# Tuning a minibinder against Ureaplasma methyltransferase H

A methionine on a target helix sits at the heart of this site, with hydrophobic neighbours close by and charged residues beyond them. The target is ribosomal RNA large subunit methyltransferase H from Ureaplasma parvum serovar 3, and the binder has 65 residues in three helices. All structures and binding effects here are computed, and none is a laboratory measurement.

Target sequence: MMIKIISVGKLKQKAFVDLINDYLKRINHYLKCQEIVVSDEPEPVQISNKSLEQIKSKEASKIFKNINQNDFVIALIIESNIISSETLAKKIQQWLNTFSHDICFIIGGSNGLHESIYERANYHLSMSKMTFAHGLAKVMLCEQIYRALSILNNGKYHK

Starting binder: SRRSRRMTSEELARRLREILERFWESGDREEFIEDFEEFVEEAEKSGAPKEVREYLEEQLEALRQ

Predicted starting complex, target first:
Amino acid sequence: MMIKIISVGKLKQKAFVDLINDYLKRINHYLKCQEIVVSDEPEPVQISNKSLEQIKSKEASKIFKNINQNDFVIALIIESNIISSETLAKKIQQWLNTFSHDICFIIGGSNGLHESIYERANYHLSMSKMTFAHGLAKVMLCEQIYRALSILNNGKYHK
Amino acid sequence: SRRSRRMTSEELARRLREILERFWESGDREEFIEDFEEFVEEAEKSGAPKEVREYLEEQLEALRQ
């Protein structure tokens, strides 16, 4: 059993990449965790609801190739039912104890996630009421996963 | 030393970590946005590459929505 963090689009900014890799290293001291980056789709010349849906659908297809049928899937959302770091820790513990398959956190690209990802997801996670661009969203998710694992293992990081 | 120093990517990562950790301690949205604004200004004044500055501005713009 492991945690998979699946994201759309490669981050280019070294500071964000380095910070994410540091959190991933810390997570791996507690539980096996793999980052999987799927390629984003090129932005269309004309942006429309139809072209955005097609982009998200293609990105979703790439995401689904990394998800097994019995994996527990968590889609990151912007919004309303924020949970505390301690509540996230309890949920992660429950998921690890209940399922024999991987836990997949899904982060969309700059255009968001296709509806099929939200339909597949077993849980929709909101970390904050603020809107985060992809870079901050990914850094924040990695930090929150590390924080949750630290809580579960009586680490002093949270406080 | 009197030398002006550019912010390295390591320094940027360290300051971003500090801002995030402070945010999770306080939960204060306005404080986080102000901290991030100061971070973006510091990167600009220290001569961070244009690509870095534009990326940080993009992140900040999303926070203000």

That methionine is the target's Met140, initially covered by binder residues Leu20, Phe23, Trp24 and Phe32. Each step mutates the best design so far, which I call the parent.

## The methionine patch and binder helices 1 and 2

Flagging F23N+E58D: predicted to be far looser than the parent. Binder Phe23, on helix 1, lies against target Met130 and Met140, while Glu58, on helix 3, only grazes target Ala133. The mutant cannot be placed reliably. A small polar amide is plausibly a poor partner for methionines, but this step alone cannot separate the mutations.

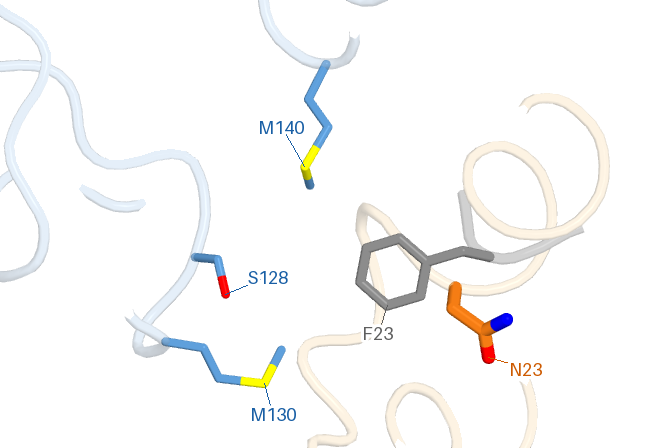
F23N near target Ser128, Met130 and Met140, with the old side chain gray, the new one orange and target residues blue. In every panel, a dashed line is a polar contact in that particular model; a bond that most other predictions lack is treated as absent in the text.

Due to A13P, the modelled interaction is severely undermined. Binder Ala13 rests against target Ala15, and with proline no convincing complex emerges. Proline lacks the backbone NH that a helix uses for hydrogen bonding, so it may distort helix 1.

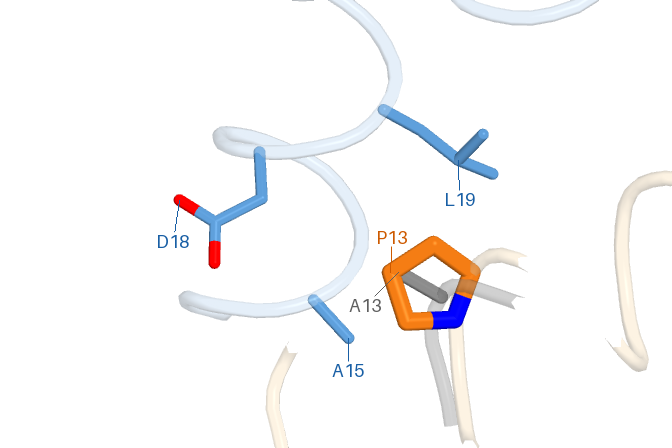
A13P beside target Ala15, Asp18 and Leu19.

The verdict on F32L is greatly reduced predicted binding. From helix 2, binder Phe32 spans target Met130 and Met140. The leucine version has no dependable pose to inspect, but methionine sulfur interacts well with aromatic rings, and a smaller aliphatic group probably cannot cover the same surface.

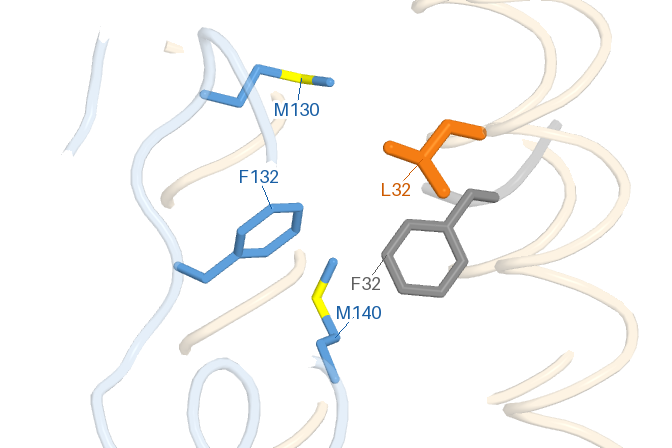
F32L with target Met130, Phe132 and Met140.

## Along the face of helix 1

The R17H form of the binder is expected to grip the target far less tightly. Binder Arg17 leans on target Leu19 and forms a salt bridge with Asp22, despite the target's Arg26 nearby. Histidine leaves the docking uncertain. Being shorter and mostly neutral, it likely gives up that bridge.

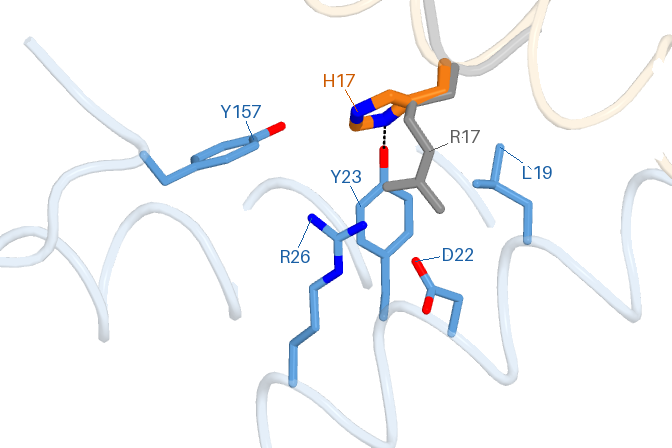
R17H among target Leu19, Asp22, Tyr23 and Arg26.

L16F gets flagged as probably much looser than the parent in the model. Binder Leu16 nestles against the target's Phe16 and Leu19, and the mutant finds no trustworthy placement. The side chain stays hydrophobic, so my inference is that the larger, rigid ring has the wrong shape.

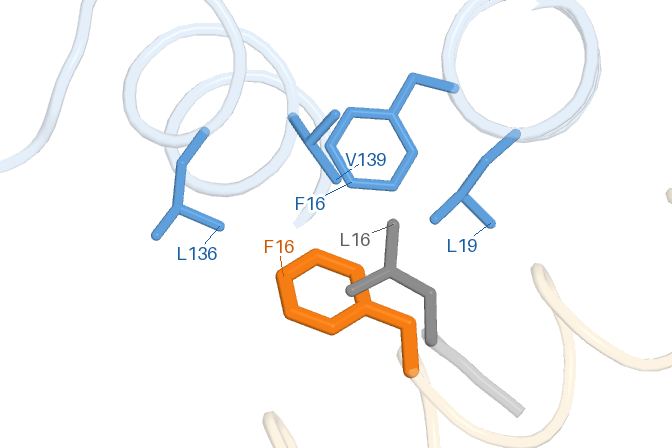
L16F facing target Phe16, Leu19, Leu136 and Val139.

With A13V+W24Y, the computed interaction is badly weakened. In the parent, Ala13 touches target Ala15, while Trp24 contacts target Met127, Met140 and Gln144 and hydrogen bonds to Glu143. The mutant's position is unresolved. Valine could crowd a close contact, or the tyrosine hydroxyl could be poorly accommodated, and neither can be singled out.

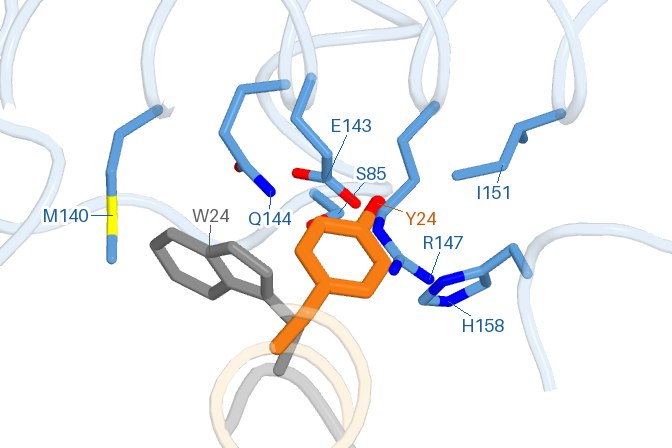
W24Y laid onto the earlier design's pose, near target Met140, Glu143, Gln144 and Arg147.

For W24F, the verdict is greatly improved predicted binding. Binder Phe24 sits against target Met140, Glu143 and Gln144, giving up the Met127 contact and the hydrogen bond to Glu143. A compact ring with no polar group may seat well enough to outweigh those losses. W24F is carried forward.

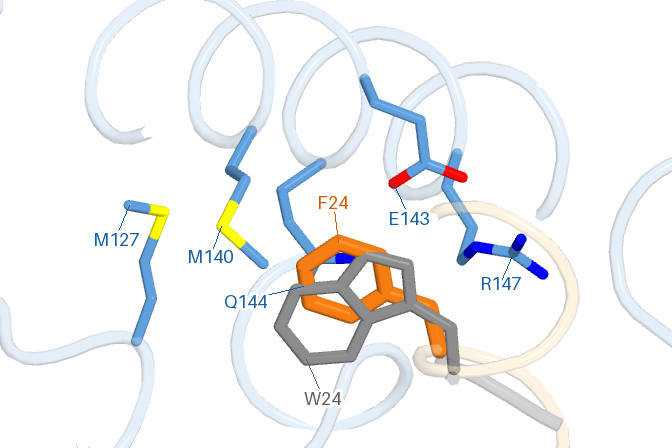
W24F with target Met127, Met140, Glu143 and Gln144.

## Helix 3 and the target loop

The E58Q+A62D form is predicted to hold the target far less tightly. Binder residue 58 loses its glancing contact with target Ala133, and where Ala62 fits against target Thr131 and Ala133, Asp62 hardly reaches them. Hydrogen bonds from binder Gln59 and Leu63 to the backbone of target Leu136 and Thr131 also disappear.

New contacts, binder Glu25 with target Lys159 and binder Tyr55 with the backbone of target Gly135, do not compensate. A carboxylate at 62 may push helix 3 off the loop, although the mutations are not isolated.

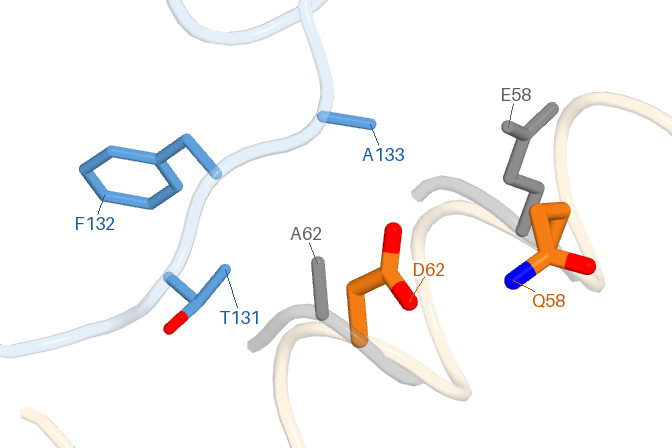
E58Q+A62D beside target Thr131, Phe132 and Ala133.

Flagging Q59Y: expected to be far looser than the parent. Binder Gln59 both touches target Leu136 and hydrogen bonds to its backbone. Tyrosine yields no credible complex, perhaps because its bulky ring cannot put a polar group where the amide sits.

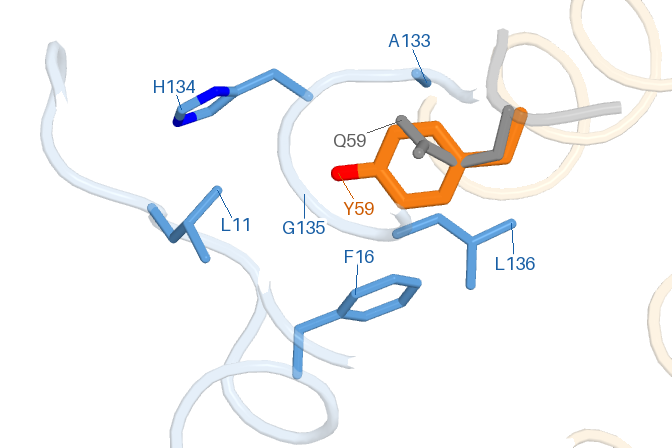
Q59Y near target Phe16, Gly135 and Leu136.

## The centre of the interface and its flanks

Due to L20V, the modelled interaction is reinforced. Binder Val20 keeps leucine's contacts with target Val139 and Met140 and adds Glu143. Meanwhile, binder Phe24 reaches target Arg147, and Phe32 regains target Met140. The β-branched side chain may let helix 1 settle more snugly. L20V joins W24F in the parent.

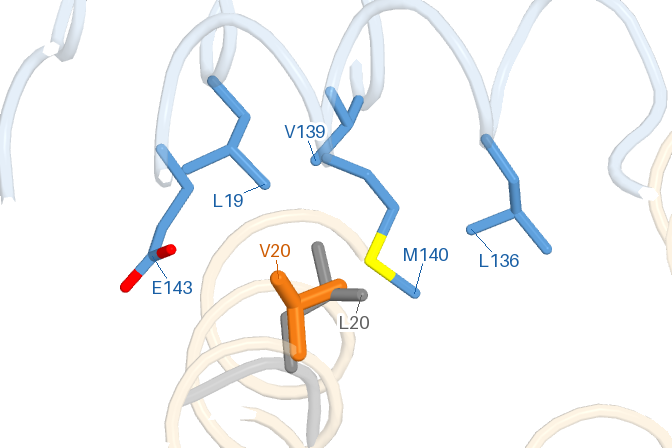
L20V facing target Val139, Met140 and Glu143.

The verdict on E58D is essentially unchanged predicted binding, and the parent stays. Either acid at binder position 58 merely brushes target Ala133. This points to F23N as the likely cause of the earlier F23N+E58D loss, though the parent differs now.

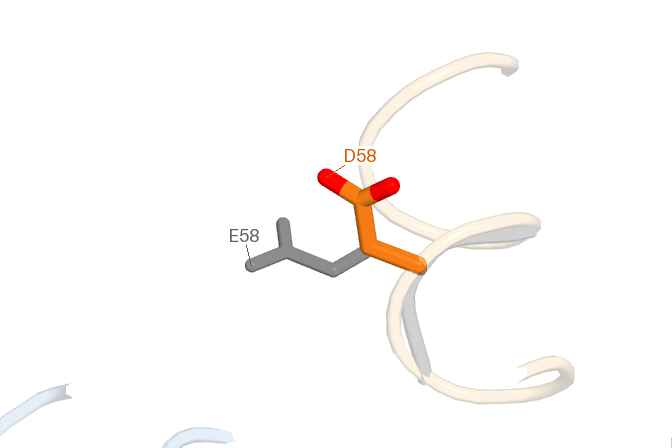
E58D, with no target residue close enough to be drawn.

The L16N form has a far weaker computed grip. Binder Leu16 normally covers target Phe16 and Leu19, and asparagine gives no reliable pose. Taken with L16F, this suggests that the spot needs both nonpolar character and something like leucine's shape.

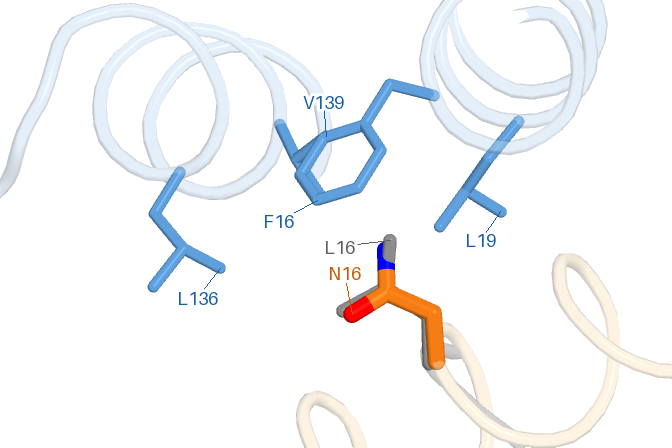
L16N laid onto the earlier design's pose, near target Phe16, Leu19, Leu136 and Val139.

R17D is flagged as much looser than the parent in the prediction. The mutant's placement is uncertain, but it swaps the binder arginine that pairs with target Asp22 for a short acid likely to repel it. As with histidine, any relief from target Arg26 apparently cannot pay for the lost bridge and Leu19 packing.

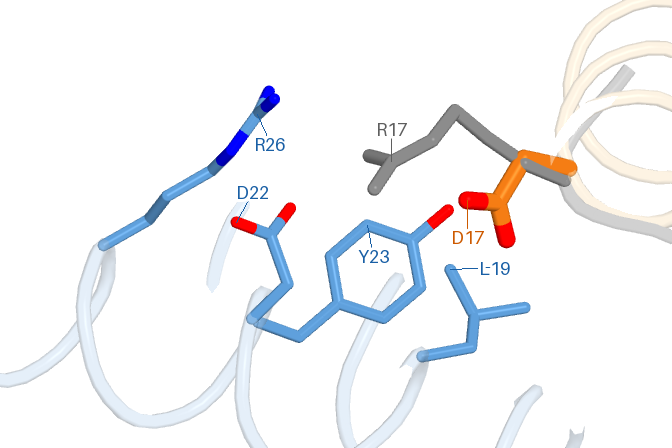
R17D laid onto the earlier design's pose, near target Leu19, Asp22 and Arg26.

With V20I, the modelled interaction is largely undisturbed. Binder Ile20 meets the same target residues as valine: Val139, Met140 and Glu143. Since isoleucine is as large as leucine, branching may explain the L20V gain better than size does. The parent keeps Val20.

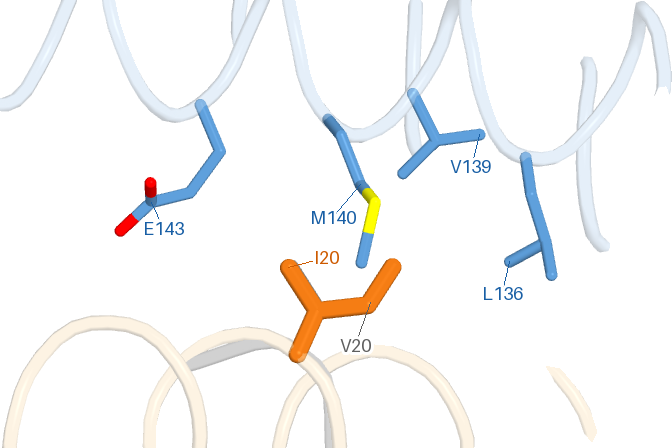
V20I with target Val139, Met140 and Glu143.

## Around the rim

On Q59D, the verdict is reduced predicted binding. In this parent, Gln59 contacts target Phe16 and Leu136 and hydrogen bonds to the backbone of Gly135 and Leu136. Asp59 touches target Ala133 and Leu136 without those bonds, probably for lack of reach and an amide.

Other contacts shift too. Binder Phe36 and Phe39 pick up target Phe16, and Phe39 also meets Ala15. However, binder Ser9 loses its hydrogen bond to the backbone of target Ala15, and Phe23 and Phe24 leave target Met140 and Arg147, respectively.

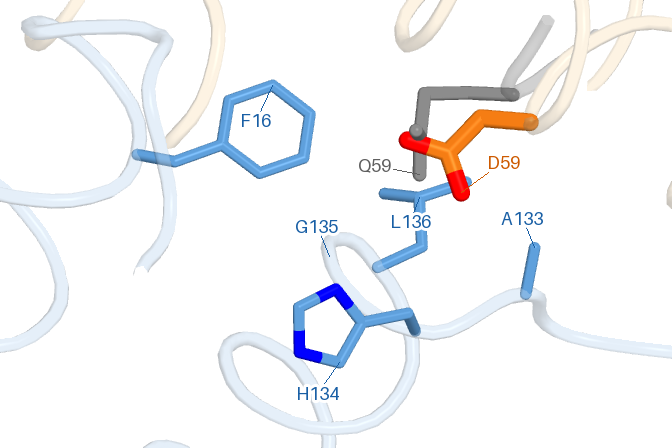
Q59D near target Phe16, Ala133, Gly135 and Leu136.

The E25D+R29D form is predicted to grip the target more tightly. On helix 1, binder Glu25 only skims target Arg147 and Tyr157, whereas Asp25 forms a salt bridge with Arg147. On helix 2, Asp29 keeps arginine's contact with target Met130 and adds a hydrogen bond to Ser128. Short acids seem well placed for these partners, though the credit cannot be divided. Both mutations enter the parent.

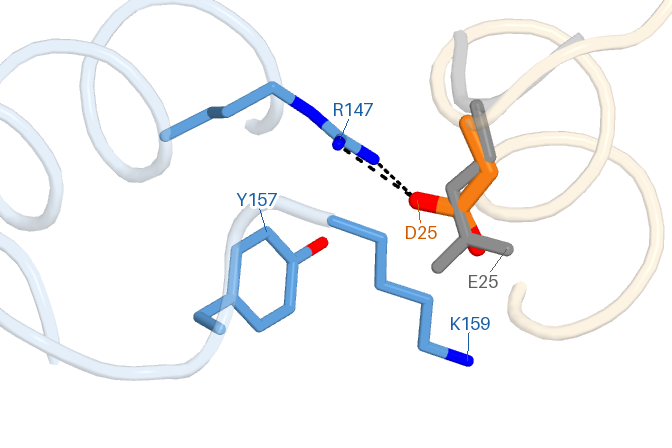
E25D beside target Arg147, Tyr157 and Lys159.

Flagging I33L: probably indistinguishable from the parent in computed binding. Binder Ile33, on helix 2, touches target Met130. Leu33 has no lasting target contact, but binder Phe24 gains target Met127, so the changes may offset each other. Ile33 stays.

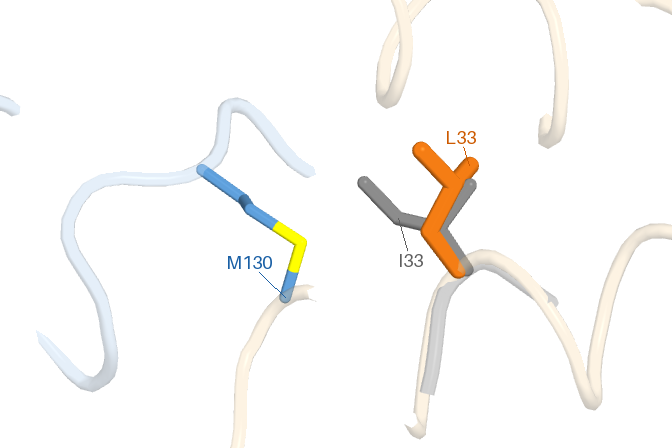
I33L next to target Met130.

## The whole interface

The best design carries L20V+W24F+E25D+R29D. It is predicted to bind far better than the starting binder, with a confidently modelled interface.

Final binder: SRRSRRMTSEELARRLREIVERFFDSGDDEEFIEDFEEFVEEAEKSGAPKEVREYLEEQLEALRQ

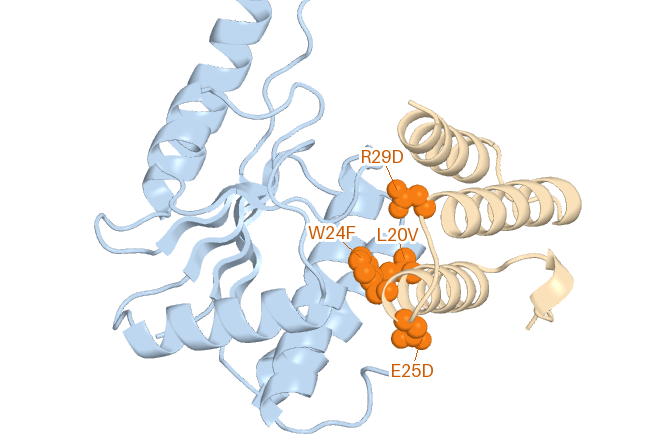
The final complex, with the target pale blue, the binder pale orange and the side chains changed by L20V+W24F+E25D+R29D as orange spheres.

The predictions favor a closely fitted hydrophobic centre. That means phenylalanines at binder positions 23, 24 and 32 over the target's Met130 and Met140 patch, β-branched valine or isoleucine at 20, and leucine at 16 against target Phe16 and Leu19.

Around that centre, they favor polar groups with suitable reach: binder Arg17 for target Asp22, Gln59 for the target backbone at Gly135 and Leu136, and Asp25 together with Asp29 for target Arg147 and Ser128. Binder positions 33 and 58 tolerate the conservative swaps tried singly.

In the binder, they argue against proline at 13, an aromatic or polar residue at 16, losing the positive charge at 17, shrinking 32 and replacing the amide at 59. Alanine remains the safer choice at 13 and 62, although valine and aspartate at those respective positions appear only alongside other mutations.